The target was an HTH HARE-type domain-containing protein from Mycoplasmatota.

Target sequence: MKTMLDLAIEFLSENKDQDYEFDQIFNHVEENLKSSWEANFVSDRNNYEQVRTKKLGELYRLLTVDGSFIRTHEGLWQLNQQKFN

Starting nanobody, numbered sequentially along the chain: EVQLVESGGGLVQAGGSLRLSCAASGFTSDDKLFYWYRQAPGKEREWVAAILLDDYPIYADSVKGRFTISRDNSKNTVYLQMNSLKPEDTAVYYCNVLSWRSPFDYDDYWGQGTQVTVSS

Structure prediction before any mutation:
């Protein structure tokens, strides 16, 4: 099963010549993981909106702290080409 | 040792404003995400707003343009400025913090809540 990190790298790798809004990356991640999130995290105390919102924050943090990603001064995201082989 | 204390709730007429505070103490990491949730009687708890790393704010559609989340790091406090309040905003408002010790490990903390009541 692919992680959020795997999917973010995959999305940006397929489109290296472009920078993307965070929401575009998140939509790709969500599209691939929604069923897993519904199965594993949705409960009587946490509906899908709450789960999604936490996952959005987790992905944003991951892009911000992980060395594989660069945020441009325009607020868009790209891979750090110097960290990839 | 970790504490989250909400304050600033109260009774206000529709169209009015309130500012909620979430004072955080006892945290050992600066790697925190702050969320506001609310819960009205007989309804599910719903997300309202969050302030992410680099002070990046996000909002639920129902509050966009009316609520503003902000942070004062000198006071270790997060605020929710609520303007143009409506009776449907009536709820207990909760502060929630995700605090990371590593890229994949976090603890989830909740405050006790503060009541907001908006009269018509």
């Amino acid at each position: 099963m692919k992680t959020m990190l795997d999917l973010a790298i995959e999305f940006l790798s397929e489109n290296k010549d472009q920078d993307y809004e965070f929401d575009q990356i998140f939509n790709h991640v969500e599209e691939n993981l929604k069923s897993s999130w519904e199965a594993n995290f949705v409960s009587d105390r946490n509906n899908y909106e709450q789960v999604r919102t936490k996952k959005l924050g987790e992905l944003y943090r991951l892009l911000t702290v992980d060395g594989s990603f660069i945020r441009t001064h325009e607020g868009l995201w790209q891979l750090n080409q110097q960290k990839f082989n | 040792e970790v504490q989250l204390v909400e304050s600033g709730g109260g009774l206000v007429q529709a169209g009015g404003s309130l500012r909620l505070s979430c004072a955080a103490s006892g945290f050992t990491s600066d790697d925190k995400l702050f969320y506001w949730y609310r819960q009205a009687p007989g309804k599910e708890r719903e997300w309202v707003a969050a302030i992410l790393l680099d002070d990046y704010p996000i909002y639920a559609d129902s509050v966009k343009g009316r609520f503003t989340i902000s942070r004062d790091n000198s006071k270790n406090t997060v605020y929710l400025q609520m303007n143009s309040l409506k009776p449907e905003d009536t709820a207990v408002y909760y502060c929630n913090v995700l605090s990371w010790r590593s890229p994949f490990d976090y603890d989830d903390y909740w405050g006790q809540g503060t009541q907001v009541t908006v009269s018509s």

All structures and binding outcomes here are computed predictions, with no experimental measurements behind them.

## Trial 1: L33E and P103D

The binder's Leu33 (CDR1) lay against target Gly57, and its Pro103 (CDR3) made a backbone hydrogen bond to target Arg61. Against the starting design, the double mutant was predicted to bind better and became the parent for the next trial. Both new carboxylates formed salt bridges with Arg61, and Asp103 also touched target Val65. Charge complementarity probably helped, though neither mutation was isolated.

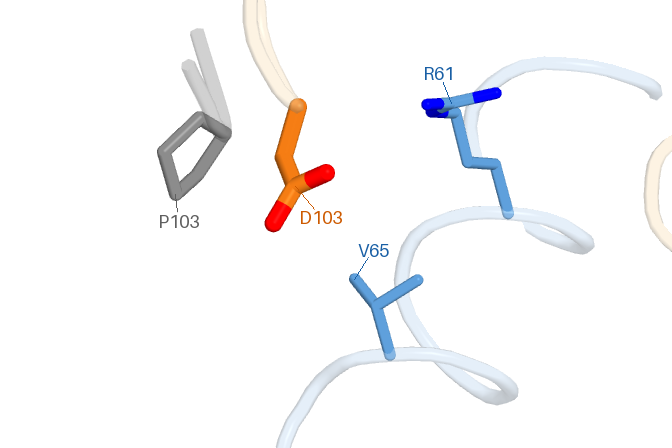
P103D with target Arg61 and Val65, showing the old side chain in gray, the new one in orange and target residues in blue. These views use one predicted model apiece and draw its polar contacts as dashes; a bond that most other predictions lack is treated as absent in the text.

## Trial 2: W100F

Trp100 in CDR3 rested on target Arg61. Relative to the parent, predicted affinity was neither raised nor lowered, so the mutation was not kept. Phe100 held the same contact, suggesting that a smaller ring sufficed, although the binder's Asp31 and Asp103 lost their salt bridges to Arg61.

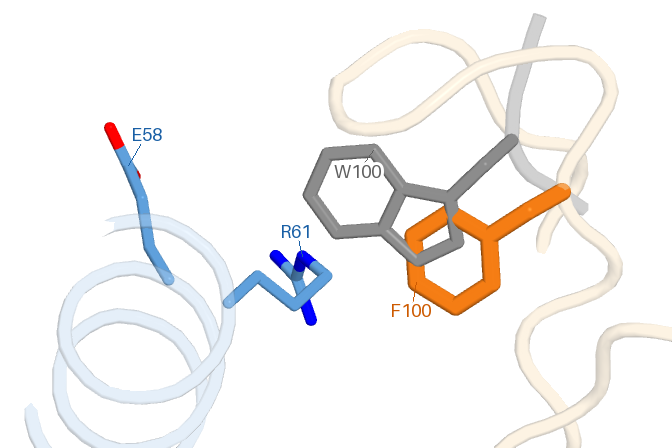
W100F with target Glu58 and Arg61.

## Trial 3: S102N

Ser102 in CDR3 only grazed target Arg61. The mutation was predicted to help binding and was carried forward. Asn102 was just as peripheral, so the contacts did not explain the gain.

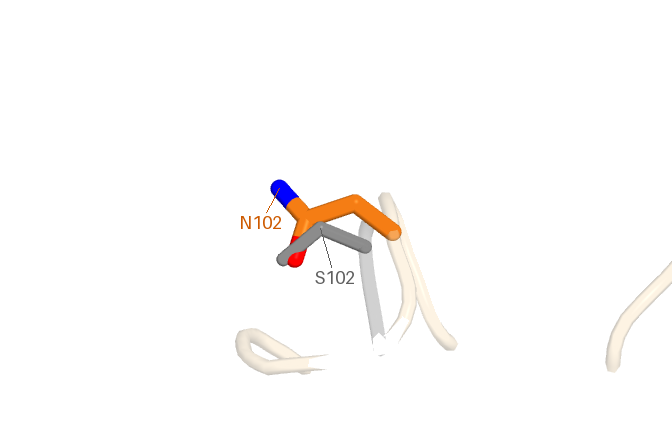
S102N, with no target residue near enough to be drawn.

## Trial 4: L52R and L98I

Leu52 (CDR2) covered target Gly57 and Tyr60, while Leu98 (CDR3) leaned on target Lys54. Per the model, the pair probably impaired recognition severely, and it was discarded. No reliable bound arrangement emerged. A charged arginine may have been ill suited to the nonpolar patch at Gly57, but Ile98 could also have contributed.

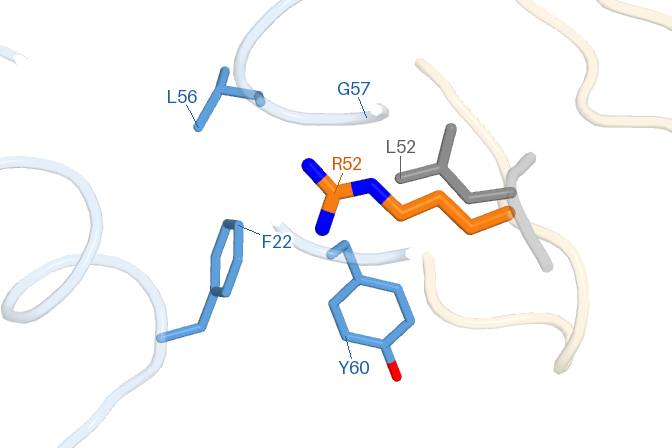
L52R with target Phe22, Leu56, Gly57 and Tyr60.

## Trial 5: Y35K

Tyr35 in CDR1 sat against target Thr53 and Lys54. The mutant came out far worse than the parent in predicted binding and was dropped. Lys35 kept only the Thr53 contact, while binder Glu33 lost its salt bridge to target Arg61 and binder Asn96 its hydrogen bond to Lys54. A positive charge so near Lys54 was probably unfavorable.

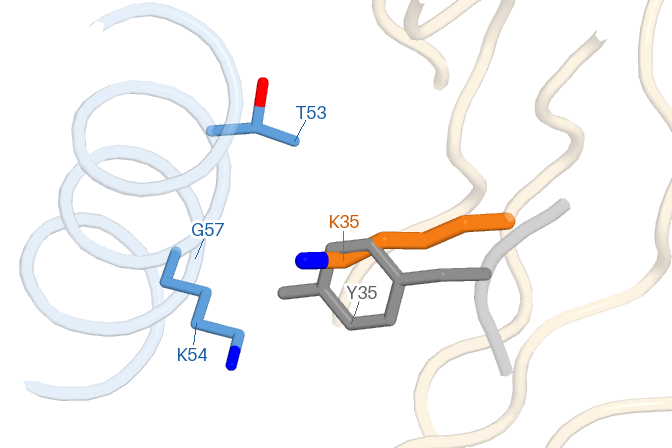
Y35K with target Thr53, Lys54 and Gly57.

## Trial 6: W100F

Trp100, still resting on target Arg61, was mutated again in a parent that now carried Asn102. This time predicted affinity rose, and Phe100 was kept. It stayed on Arg61, joined by binder Phe104, while binder Asp103 traded its salt bridge with that arginine for a backbone hydrogen bond. Target Lys54 gained a hydrogen bond from binder Tyr37 but lost its salt bridge with binder Asp108. The smaller ring may have let CDR3 settle differently, with a benefit that depended on Asn102.

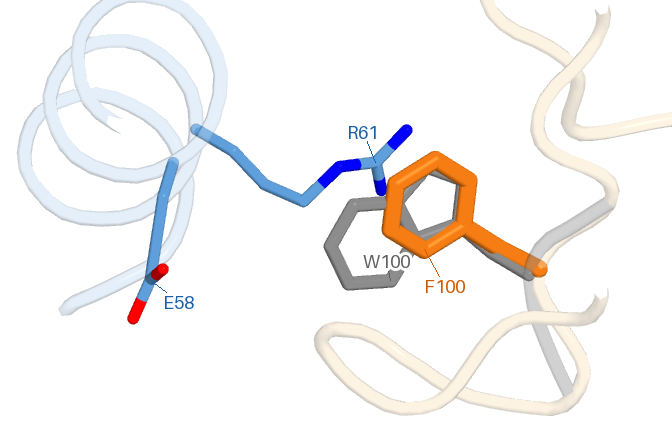
W100F with target Glu58 and Arg61.

## Trial 7: L52K

The binder's Leu52, over target Gly57 and Tyr60, was now changed alone. Lysine was predicted to hinder binding greatly and was rejected. As with arginine, the model could not place the binder with confidence, suggesting that this patch tolerated a buried positive charge poorly.

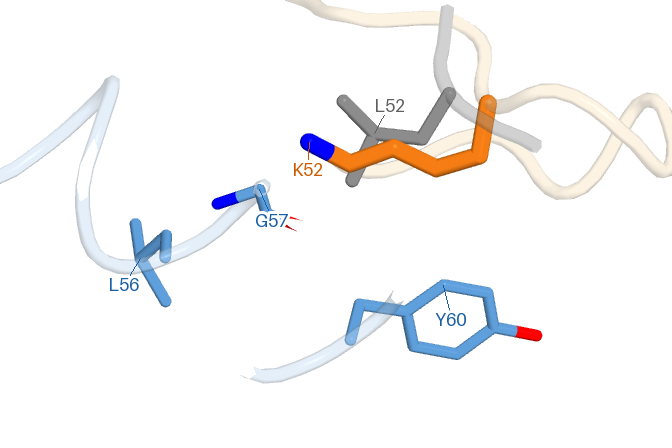
L52K with target Leu56, Gly57 and Tyr60.

## Trial 8: L52F and L53I

In CDR2, Leu52 touched target Gly57 and Tyr60, and Leu53 touched target Tyr60, Arg61 and Thr64. Per the model, recognition probably remained much the same, and the parent stood. Phe52 additionally reached target Leu56, while Ile53 reproduced the leucine's contacts. Both sites seemed to accept another sizeable hydrophobic side chain.

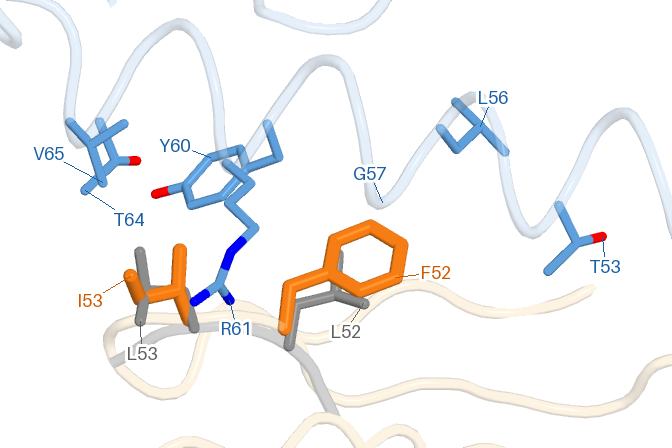
L52F and L53I with target Leu56, Gly57, Tyr60, Arg61 and Thr64 and their neighbors.

## Trial 9: Y35W and Y56M

The binder's Tyr35 contacted target Thr53 and Lys54, and its Tyr56 (CDR2) lay on target Tyr60. Predicted binding was far worse than the parent's, and neither mutation was retained. The complex had no dependable geometry. Tryptophan may have crowded the target helix, or methionine may have been a poor substitute for an aromatic ring.

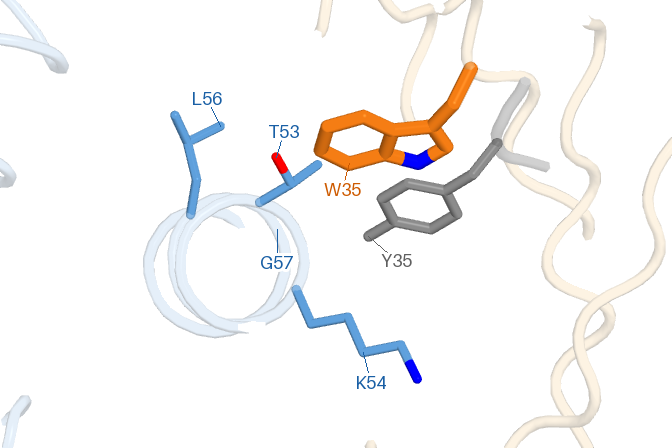
Y35W with target Thr53, Lys54, Leu56 and Gly57.

## Trial 10: I58M

Ile58 in CDR2 touched target Leu56. Computed affinity stayed about level, leaving the parent unchanged. The longer methionine reached target Phe22 and Tyr60 instead, while binder Glu46 came close to the like-charged target Glu49. Gains and costs may have cancelled.

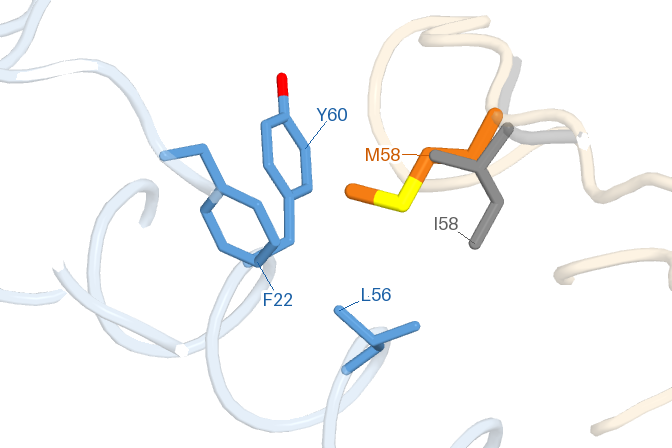
I58M with target Phe22, Leu56 and Tyr60.

## Trial 11: Y35I, L52F and I58M

The binder's Tyr35 met target Thr53 and Lys54, its Leu52 met Gly57 and Tyr60, and its Ile58 met Leu56. Together the mutations were predicted to help binding, and all were carried forward. Ile35 touched Thr53, Phe52 covered Leu56 and Gly57, and Met58 spanned target Phe22, Leu56 and Tyr60. Binder Trp47 also settled on Leu56. Lys54 lost its hydrogen bonds from binder Tyr37 and Asn96 but regained the salt bridge with Asp108. Fuller hydrophobic coverage of Leu56 plausibly helped, though no single mutation could be credited.

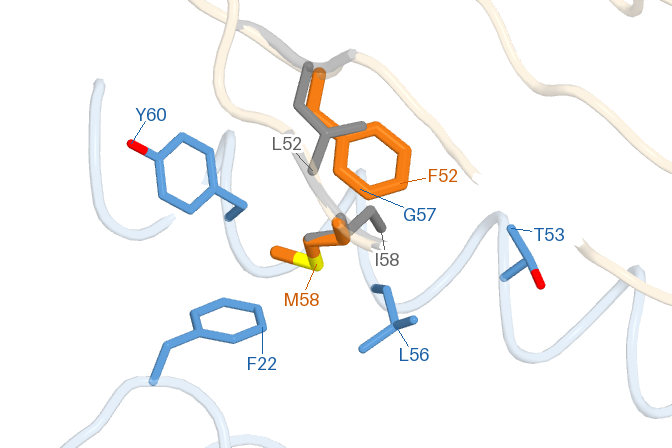
L52F and I58M with target Phe22, Thr53, Leu56, Gly57 and Tyr60.

## Trial 12: Y56F

The binder's Tyr56 lay on target Tyr60. Per the model, removing its hydroxyl probably left recognition intact, and the mutation was not adopted. Phe56 kept that contact and also touched target Arg71, so the hydroxyl appeared dispensable.

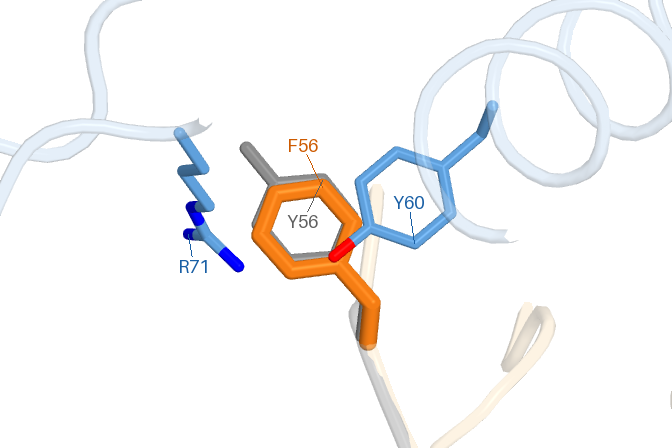
Y56F with target Tyr60 and Arg71.

## Trial 13: F104L and Y106K

In CDR3, Phe104 nestled against target Arg61, Leu62 and Val65, while Tyr106 brushed target Lys54 and Glu58. The pair was far worse than the parent in predicted binding and was discarded. Leu104 moved to target Phe41 and Lys54, Lys106 skimmed target Phe41 and Asn46, and binder Asp31 lost its salt bridge to Arg61. Losing the Phe104 ring may have unseated the loop, though the added charge could also have done so.

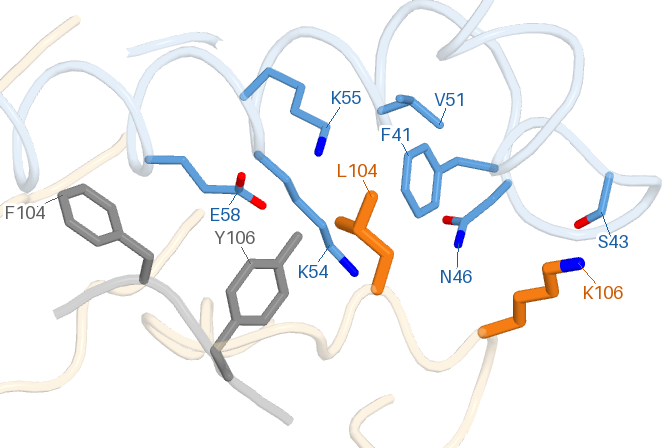
F104L and Y106K with target Phe41, Asn46, Lys54, Glu58 and nearby residues, the old binder laid onto the new pose.

## Trial 14: D31E and L98F

Asp31 (CDR1) formed a salt bridge with target Arg61, and the binder's Leu98 leaned on target Lys54. Predicted affinity fell sharply, so the parent was retained. Both new residues kept those contacts, but binder Asp103 lost its backbone hydrogen bond to Arg61, Phe104 left that arginine, and Glu44 lost its hydrogen bond to target Asn47. One or both larger side chains may have displaced their neighbors.

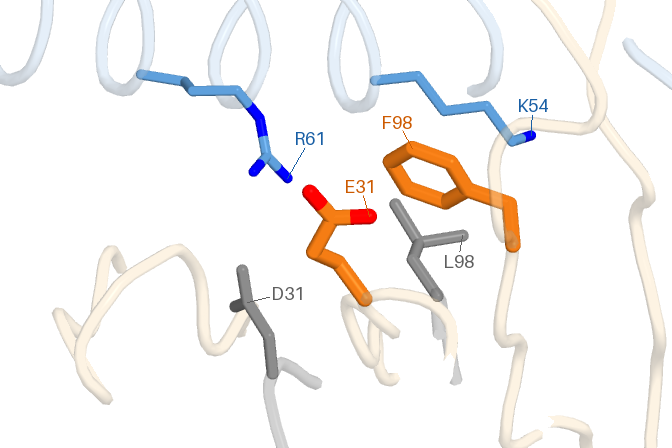
D31E and L98F with target Lys54 and Arg61.

## Trial 15: D108Y

Asp108 in CDR3 formed a salt bridge with target Lys54. The mutation was predicted to hinder binding and was dropped. Tyr108 hardly reached the lysine, and binder Phe104 came off target Arg61. Losing the charge pair was the likely cost, despite a new hydrogen bond from binder Tyr106 to target Glu58.

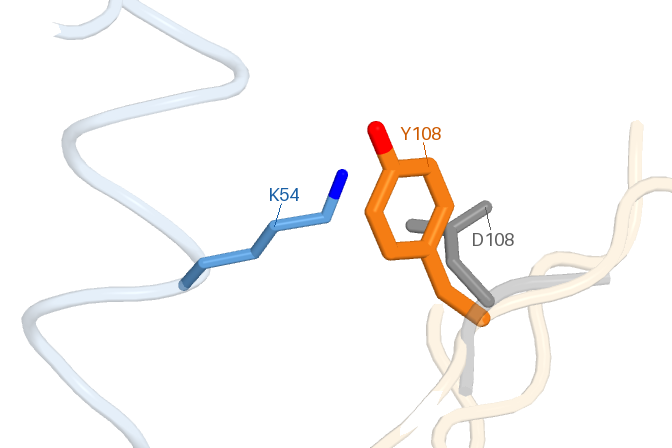
D108Y with target Lys54.

## Trial 16: F52L, Y56F and F100W

The binder's Phe52 covered target Leu56 and Gly57, its Tyr56 lay on Tyr60, and its Phe100 on Arg61. Per the model, the combination probably impaired recognition, and it was not kept. Leu52 touched only Tyr60, Phe56 added target Phe22, and Trp100 added target Glu58. Binder Glu33 lost its salt bridge to Arg61, while Asp103 regained one. Since Y56F alone had been neutral, the two reversions were the likelier cause.

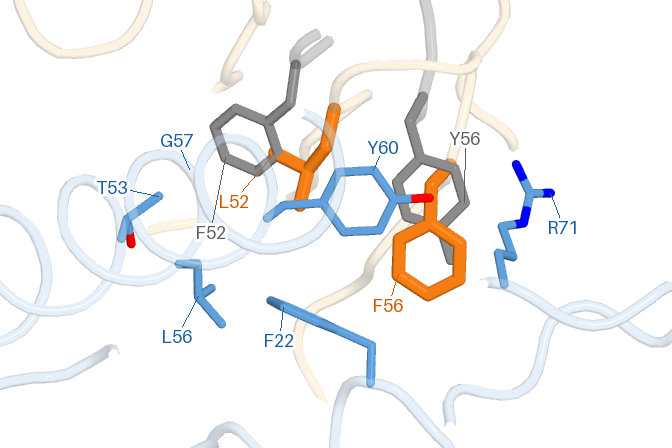
F52L and Y56F with target Phe22, Thr53, Leu56, Gly57, Tyr60 and Arg71.

## Trial 17: E33L and L53V

The binder's Glu33 was paired with target Arg61, and its Leu53 lay across target Tyr60, Arg61 and Thr64. Predicted binding was far below the parent's, and both mutations were rejected. Leu33 only skimmed target Thr53 and Gly57, and Val53 made no lasting contact. The missing carboxylate and the shorter hydrophobic side chain could each have loosened the hold around Arg61.

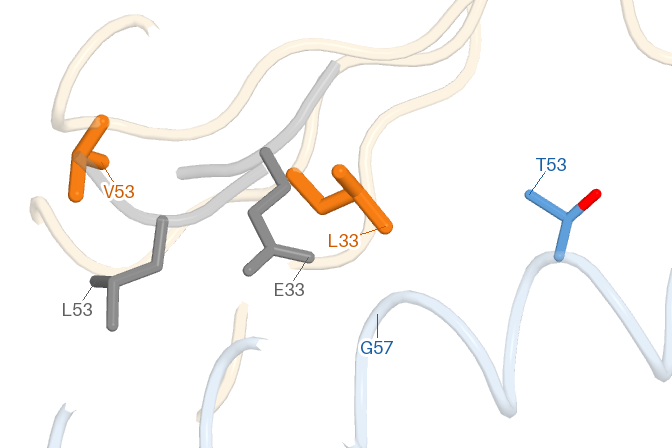
E33L and L53V with target Thr53 and Gly57, the old binder laid onto the new pose.

## Trial 18: I35V and Y106F

The binder's Ile35 touched target Thr53, and its Tyr106 brushed target Lys54 and Glu58. Predicted affinity dropped steeply, and the parent stood. Val35 still touched Thr53 and Phe106 rested on Lys54, so the contacts did not account for so large a loss.

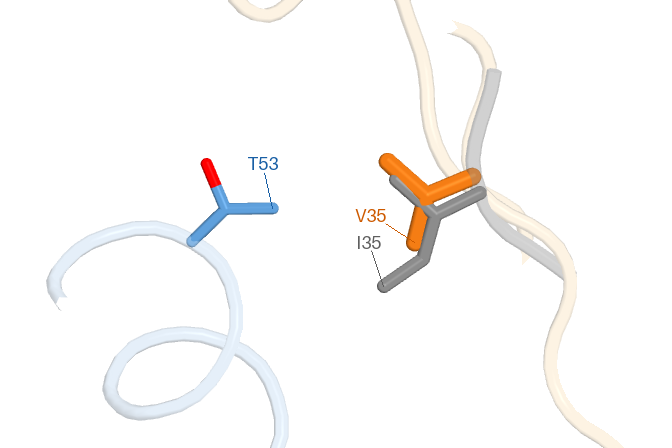
I35V with target Thr53.

## The resulting design

The best design came from trial 11 and carried L33E, Y35I, L52F, I58M, W100F, S102N and P103D. It was predicted to bind far better than the starting nanobody, with a confidently modelled interface.

Final sequence: EVQLVESGGGLVQAGGSLRLSCAASGFTSDDKEFIWYRQAPGKEREWVAAIFLDDYPMYADSVKGRFTISRDNSKNTVYLQMNSLKPEDTAVYYCNVLSFRNDFDYDDYWGQGTQVTVSS

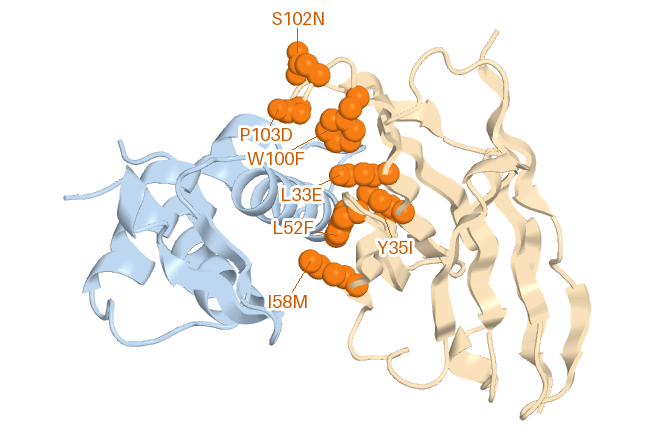
The whole final complex, with the target in pale blue, the binder in pale orange and side chains that differ from the start as orange spheres.

## What the predictions favor

The predictions favored surrounding target Arg61 with acidic and aromatic side chains. Binder Asp31 and Glu33 supplied salt bridges, Phe100 and Phe104 supplied rings, and Asp103 added a backbone hydrogen bond. Asn102 was preferred over serine for no evident reason. Target Lys54 was best served by an acid at binder position 108, with Leu98 alongside.

The target surface formed by Phe22, Leu56, Gly57 and Tyr60 favored hydrophobic partners: Phe52, Met58, framework Trp47 and either tyrosine or phenylalanine at 56. Leucine or isoleucine suited binder position 53, beside target Thr64, and isoleucine suited position 35, against target Thr53.

The clearest things to avoid were a positive charge at binder position 35 or 52 and the loss of Asp108. Trp35, Val35, Val53, Leu104, Glu31 and changes at 98 or 106 also accompanied large predicted losses, but only in paired mutations, so their individual effects remained uncertain.